The difficulty at this site is that quite different surfaces sit side by side: greasy strand side chains, a proline-bearing edge, and a chain end where a leucine lies among charged residues and exposed backbone. One small helical protein has to suit all of them at once. The target is the Peptidase A2 domain-containing protein from Alphaproteobacteria, and the binder is an 81-residue minibinder. Nothing here was made or tested in a lab; the structures and the effects on binding are all computer predictions.

Target sequence: MRALTVLFAIVLSGCASQVLNSYVGKPVTEAMLDYGAPSNVIDLEDGRRAYQWTIHDTGTVAVPTTSTATVYGAGGTATAFGQSTSYVPYSETCVYTLTASQQGKAWIVDGFRKPRLACE
Starting binder: PSKEEILEILSELMRALKKDGSEKMIEKVAKQLKELFKDDPEFKKIVEEMIKNLKLMKNVKDKVKYVIFIIKEFIRKIESQ

Structure prediction before any mutation:
Amino acid sequence: MRALTVLFAIVLSGCASQVLNSYVGKPVTEAMLDYGAPSNVIDLEDGRRAYQWTIHDTGTVAVPTTSTATVYGAGGTATAFGQSTSYVPYSETCVYTLTASQQGKAWIVDGFRKPRLACE
Amino acid sequence: PSKEEILEILSELMRALKKDGSEKMIEKVAKQLKELFKDDPEFKKIVEEMIKNLKLMKNVKDKVKYVIFIIKEFIRKIESQ
């Protein structure tokens, strides 16, 4: 019985989706204070707004690299080990979207768009 | 498991690492990735290389970044199929 509830929560939850969902019911200005000005604001046909933040996630990942060499000497052979670090670049563009409805002077978050899985 | 089920598992593993970036969680995630792709030679090879590389690394935060990077590459590759 309780397994269905856990499974349903797992399907909906990702790290970014959880953060986006945490703004539901709050003024969109809370997200602006936390993350800065949105990259885009779209007026929707139903009178709501979509507020979007574009994040360019760039950097490097340190990955070890090993090598071996055979060293020849008077007593036979030996194996030499080398180790270095490769810095693998990555670049990803993620778009995060909150939807909001107007309540008086405020725009109150009423939902979000699930981001791409790689952006979670 | 289906494509969607694999993607959900990968997302959950990534979330777990983001919440708990400990050596213990890294080991758990690596073990689960190994089991998840045991019958896929290409992904299995990548997971085995990842595990080998983790043994050479010292900084836990670097290990977490590396495993998350590998998981994201798996997600991208599966989504492109």

In the starting model, binder Y66 and F69 on helix 4 covered target V61, with V63, V88 and Y90 close by. Binder N53, L56 and M57 sat against target P64, while L7 and I75 met target L117. Binder R76 paired with target E92.

The first design took four replacements: R to V at position 15, K to R at position 65, Y to I at position 66 and I to F at position 75. For this binder, the set was predicted to hinder binding, so the starting sequence remained the current lead. R15 had rested on target G14 and C15, Y66 on V61 and V63, and I75 on L117, with K65 only marginally near T60 and Y90. The model found no dependable bound arrangement for the variant, so its new contacts can't be read. Losing the aromatic ring at 66 may have hurt, but the four changes can't be separated.

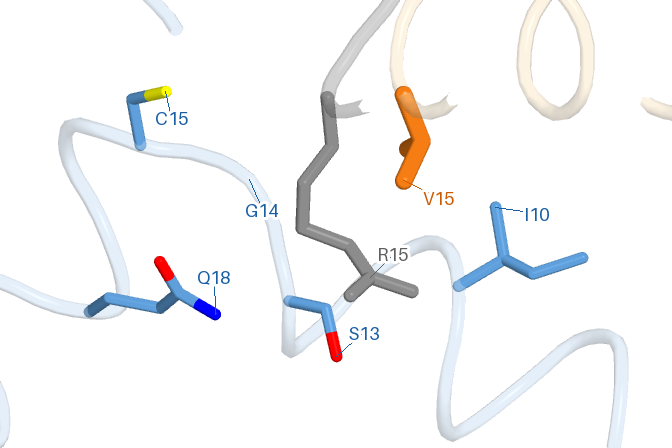
Close-up of R to V at position 15, with the old side chain in gray, the new one in orange and target residues including G14 and C15 in blue. In every panel, a dashed line is a polar contact in that particular model; the text follows the consensus of the predictions, so the two can differ.

The next design carried R to H at position 15, E to D at position 23 and F to W at position 69. Relative to the current lead, this was predicted to be beneficial for binding the target, and all three were carried forward. H15 kept target C15 but let go of G14. W69 stayed on V61 and V88 but gave up Y90, and position 23 had no steady contact either way. The binder also shifted, and K18 lost C15. The contact list doesn't explain the gain; tryptophan's larger aromatic surface over the valines is one possible reason.

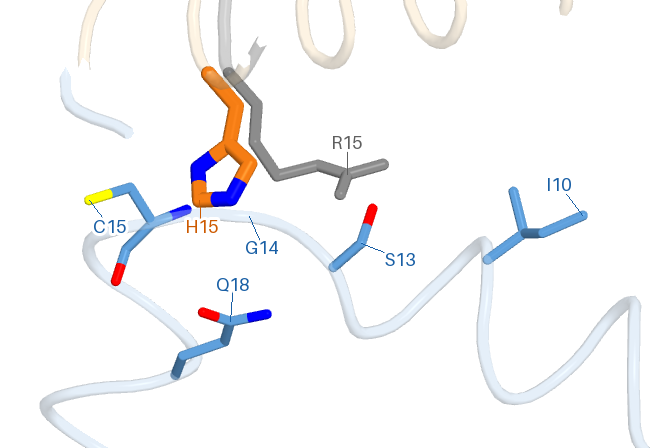
Close-up of R to H at position 15, with target residues including G14 and C15.

Then came L to S at position 7, L to A at position 56, Y to H at position 66 and I to V at position 75. Following these, the binder was predicted to bind the target less tightly, and the lead stood. S7 and V75 still met target L117, and A56 still met P64. H66 stayed on V61 and V63 and even gained a hydrogen bond to the backbone of A62. But the pose moved, and K72 lost its salt bridge with target E92. The likely cost was less greasy surface from the smaller side chains.

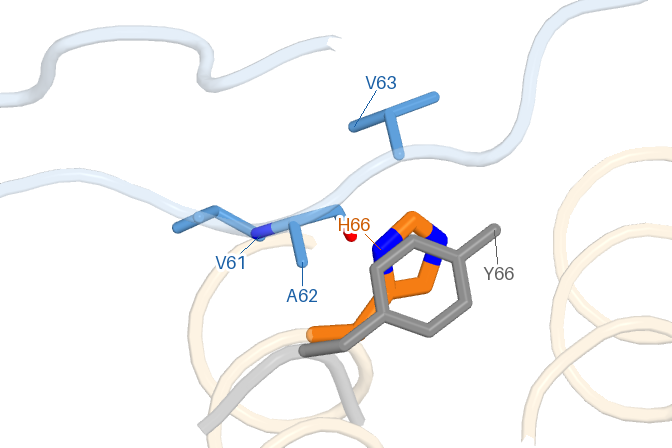
Close-up of Y to H at position 66, with target V61, A62 and V63.

It was D to N at position 39, K to S at position 58, K to P at position 65 and W to F at position 69 whose consequences came next: predicted binding worsened by a large margin, and nothing was kept. Positions 39 and 58 are in loops and had no steady contact. K65 had hydrogen bonded to the backbone of target T60 and lain on Y90, and W69 had covered V61 and V88. No reliable pose came back. Proline fits poorly inside a helix, which may have been the main damage.

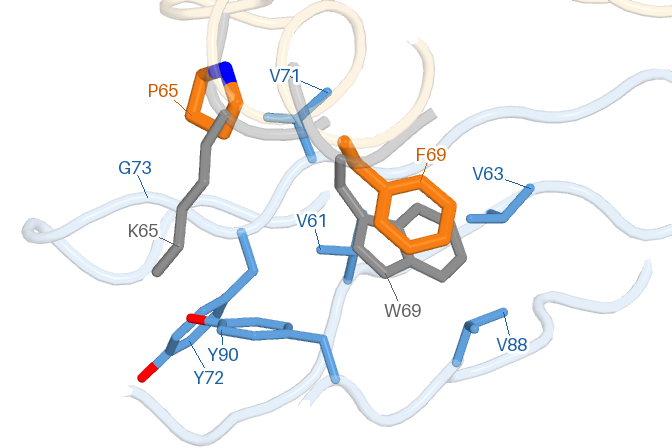
Close-up of W to F at position 69 and K to P at position 65, with target residues including V61, V88 and Y90.

For this binder, E to S at position 8, S to N at position 11, L to Q at position 56 and M to S at position 57 were together predicted to hinder binding, and the lead was unchanged. Q56 left target P64 for Q83, where its backbone made a hydrogen bond. S57 remained on P64 and N11 on L117, as their predecessors had, while E8 lost a marginal contact with I10. In the shifted pose Y66 gained P64, but K72 lost A118. Swapping greasy side chains for polar ones beside a proline probably weakened that patch.

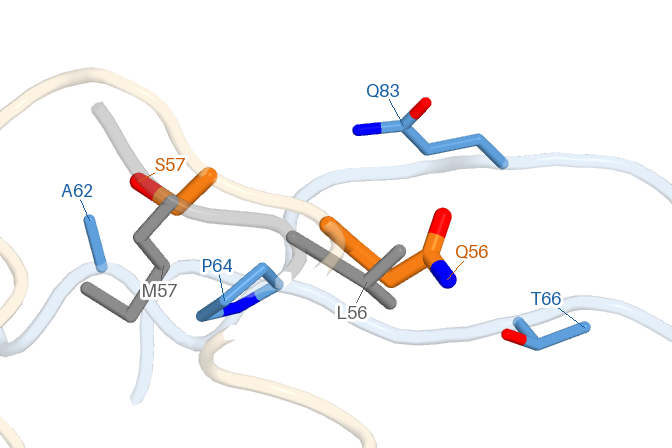
Close-up of L to Q at position 56 and M to S at position 57, with target A62, P64, T66 and Q83.

The following design held E to I at position 12, H to F at position 15, K to I at position 65 and K to Y at position 72. Relative to the current lead, it was predicted to be strongly detrimental to binding the target, and was dropped. H15 had touched target C15, K65 had bonded to the T60 backbone, and K72 had held a salt bridge with E92 while covering A118. E12 had no steady contact. The variant's pose was unreliable, but neither isoleucine nor tyrosine can replace lysine's charge, a plausible part of the loss.

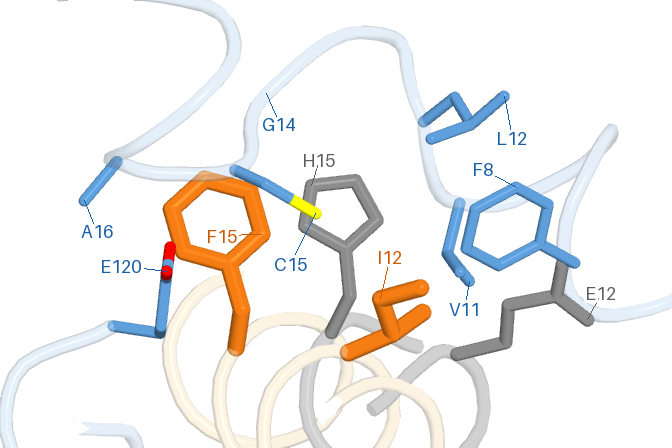
Close-up of H to F at position 15 and E to I at position 12, with target residues including L12, C15 and E120.

Following M to K at position 14, Q to R at position 32 and I to E at position 75, the binder was predicted to bind the target far less tightly, and the lead stayed put. M14 had only grazed target L117, A118 and E120, Q32 had faced no target residue, and I75 had sat on L117. No trustworthy pose emerged. Trading a greasy contact with a leucine for a charge is a reasonable suspect.

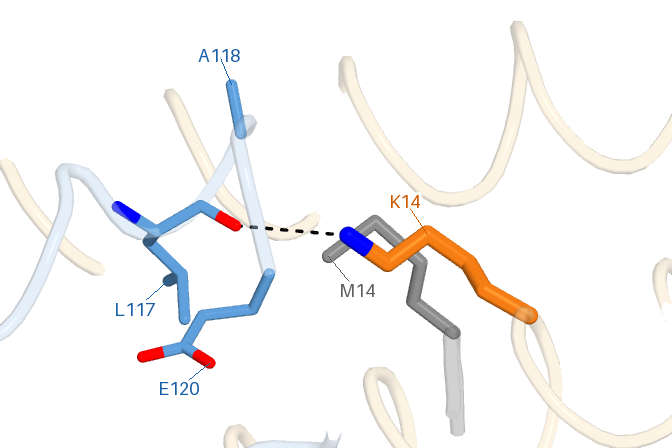
Close-up of M to K at position 14, with target L117, A118 and E120.

It was N to F at position 53, M to V at position 57 and W to I at position 69 whose effect was computed next: binding worsened greatly, and the set was discarded. N53 and M57 had both rested on target P64, and W69 on V61 and V88. The new contacts can't be trusted. Isoleucine is greasy but has no aromatic ring, which may be what position 69 missed.

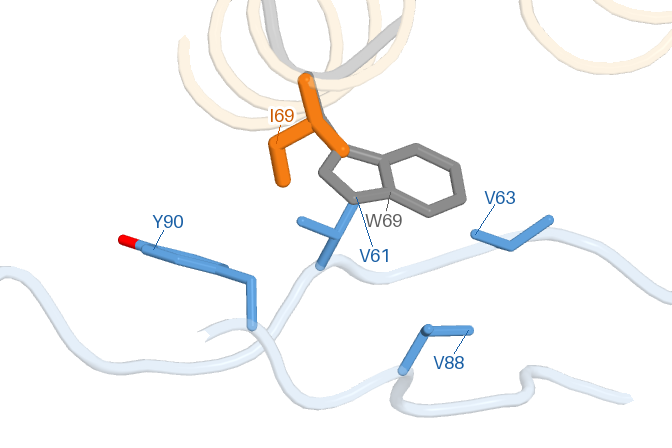
Close-up of W to I at position 69, laid onto the earlier design's pose, with target V61, V63, V88 and Y90.

For this binder, L to E at position 7, M to K at position 14, L to M at position 56 and I to E at position 75 were together predicted to help binding by a large margin, and all four were carried forward. E7 and E75 both still lay on target L117, E75 reaching A118 too. K14 hydrogen bonded to the L117 backbone, and M56 added Q83 to P64. The pose shifted: unchanged E79 gained R116 and L117, while K18 lost its bond to the E120 backbone. K14 and E75 had failed together earlier, so context mattered. The added acids may suit the neighborhood of positively charged R116.

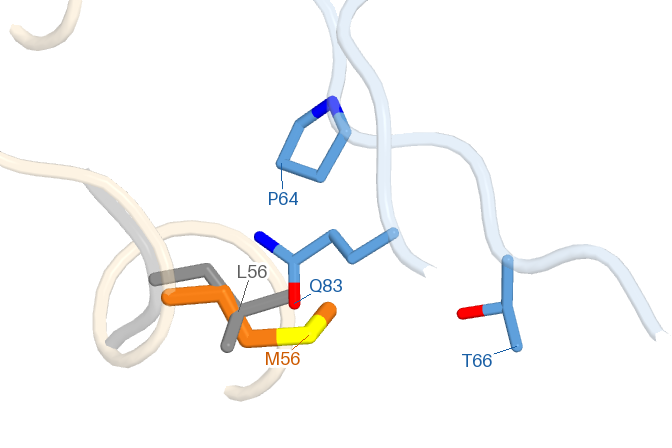
Close-up of L to M at position 56, with target P64, T66 and Q83.

The next design made E to L at position 7, K to M at position 14, D to N at position 39 and W to F at position 69. Relative to the new lead, it was predicted to be highly detrimental to binding the target, and none was kept. E7 had lain on target L117, K14 had bonded to that residue's backbone, and W69 had covered V61; D39 had no steady contact. The bound pose became unreliable. Methionine can't form K14's side-chain hydrogen bond, a likely contributor.

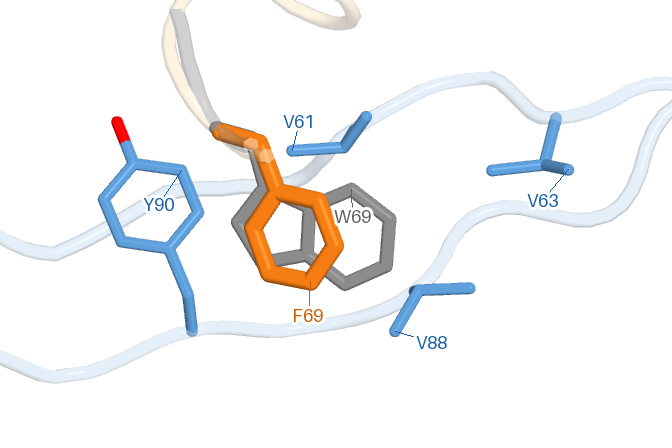
Close-up of W to F at position 69, laid onto the earlier design's pose, with target V61, V63, V88 and Y90.

Following E to R at position 8, S to L at position 11, G to P at position 21 and I to V at position 78, the binder was predicted to bind the target more tightly, and this became the current lead. S11 had only brushed target G14 and E120; L11 settled on L117 and E120. R8 gave up marginal contacts with A9 and S13, and positions 21 and 78 had none before or after. K65 also regained Y90. Leucine's extra greasy surface against L117 offers a sensible reason, though the other three changes came with it.

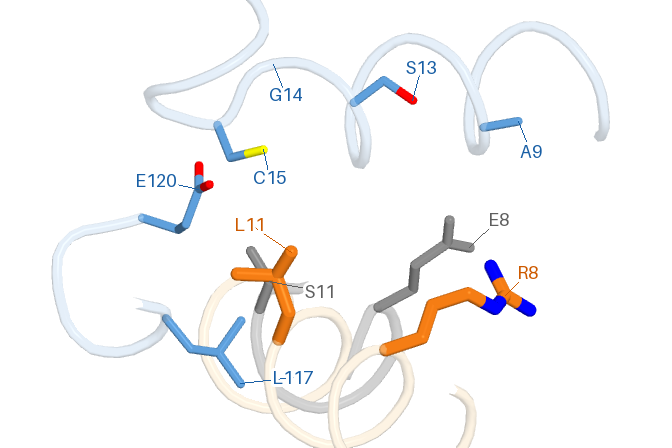
Close-up of S to L at position 11 and E to R at position 8, with target residues including L117 and E120.

It was Q to R at position 32, K to R at position 52 and S to A at position 80 whose consequences were modelled next: binding held at about the same level, and the lead was retained. None of these positions had a steady target contact before or after, which fits the small effect.

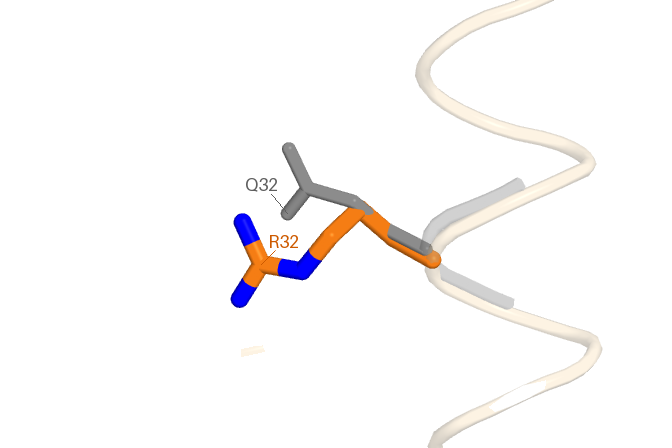
Close-up of Q to R at position 32, where no target residue is close enough to be drawn.

For this binder, M to L at position 56, W to F at position 69 and E to I at position 75 were predicted to hinder binding severely, so the lead stood. Here the contacts could be read. L56 kept target P64 but lost T66 and Q83. F69 kept V61 and exchanged V88 for Y90. I75 still lay on L117 and added A118. Elsewhere K14's bonds moved from the L117 backbone to those of A118 and E120, K72 lost A118, and E79 lost R116. The smaller ring at 69 may have contributed, but the contacts alone don't account for so large a drop.

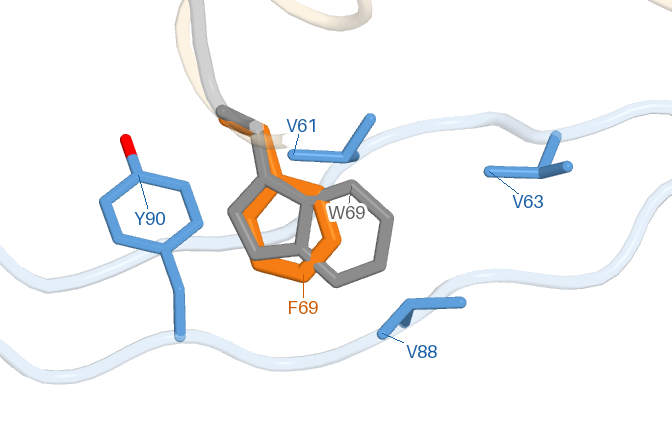
Close-up of W to F at position 69, with target V61, V63, V88 and Y90.

Another design combined E to K at position 12, K to Q at position 14, K to F at position 18 and R to H at position 76. Relative to the current lead, it was predicted to be sharply detrimental to binding the target, and was set aside. E12 had lain on target L12, K14 had bonded to the L117 backbone, K18 had skirted E120, and R76 had paired with E92 and covered A118. With no dependable pose, blame can't be assigned; histidine's weaker positive charge facing E92 is one candidate.

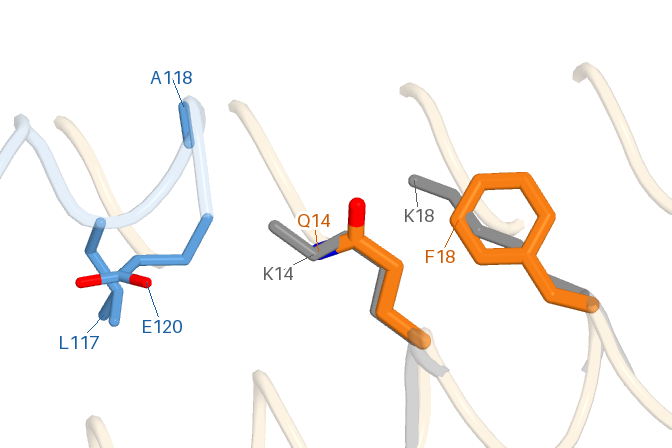
Close-up of K to F at position 18 and K to Q at position 14, laid onto the earlier design's pose, with target L117, A118 and E120.

Following E to D at position 7, L to F at position 11, K to R at position 19 and E to D at position 75, the binder was predicted to bind the target much less tightly, and the lead was unchanged. E7 and E75 had both rested on target L117, L11 on L117 and E120, and K19 on nothing steady. The pose was lost. Aspartate keeps the charge but is shorter, so reach may matter here.

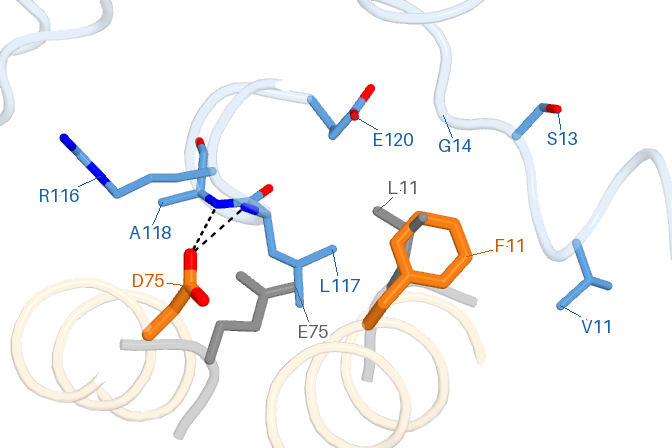
Close-up of L to F at position 11 and E to D at position 75, with target residues including R116, L117 and E120.

It was K to A at position 18, N to Q at position 53 and E to F at position 79 whose effect was predicted next: binding worsened dramatically, and nothing was adopted. K18 had lain at the edge of target E120 and N53 on P64. E79 had touched R116 and L117 and bonded to the L117 backbone. The variant gave no clear pose, but phenylalanine can't offer a negative charge to R116, a probable loss.

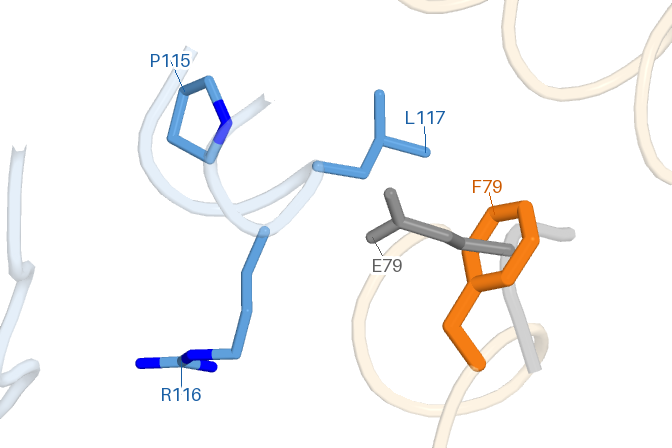
Close-up of E to F at position 79, with target P115, R116 and L117.

For this binder, E to A at position 12, K to D at position 72 and R to H at position 76 were together predicted to hinder binding badly, and the lead held. E12 had covered target L12, while K72 and R76 had both formed salt bridges with E92 and lain on A118. No reliable pose followed. Aspartate would put a negative charge near negative E92, the simplest explanation.

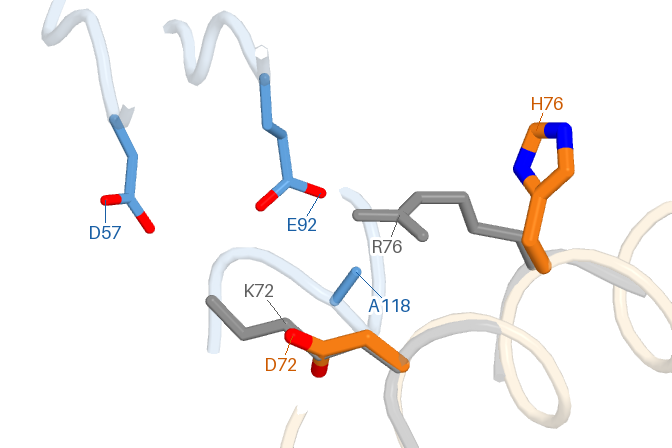
Close-up of K to D at position 72 and R to H at position 76, laid onto the earlier design's pose, with target D57, E92 and A118.

The best design overall was therefore the one that brought in R8, L11, P21 and V78, predicted to bind far better than the starting sequence.

Best binder: PSKEEIERILLELKHALKKDPSDKMIEKVAKQLKELFKDDPEFKKIVEEMIKNLKMMKNVKDKVKYVIWIIKEFERKVESQ

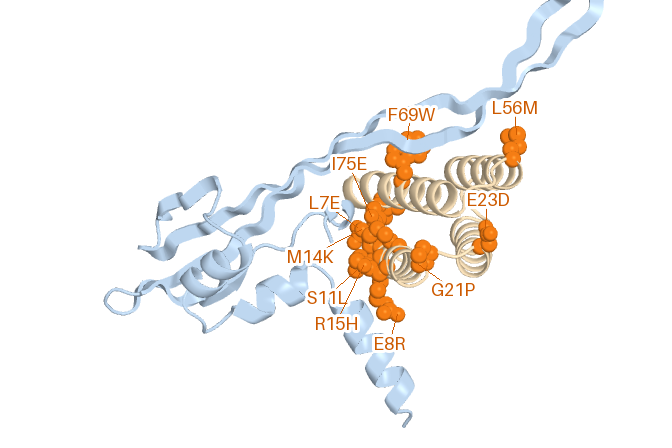
The whole final complex, with the target in pale blue, the binder in pale orange and the side chains that differ from the start as orange spheres.

For this target, the predictions favor broad aromatic side chains over the valine strands: W at 69 and Y at 66. Sets that put F or I at 69, or I or H at 66, all fell behind, though never as single changes. Beside target P64, they favor N at 53 and M at 56 and 57; avoid trimming these or making 56 or 57 polar.

Around target L117 and R116, they favor E at 7, 75 and 79, K at 14 and L at 11. The E75 and K14 pair failed without E7 and M56, so treat the group as a unit, and don't assume D can stand in for E. Facing target E92, keep the positive charges, K at 72 and R at 76, and avoid acids there. K at 65 also looks worth keeping for the T60 backbone, and proline is a poor bet at that helical position. Positions away from the target, such as 32, 52 and 80, look free to vary.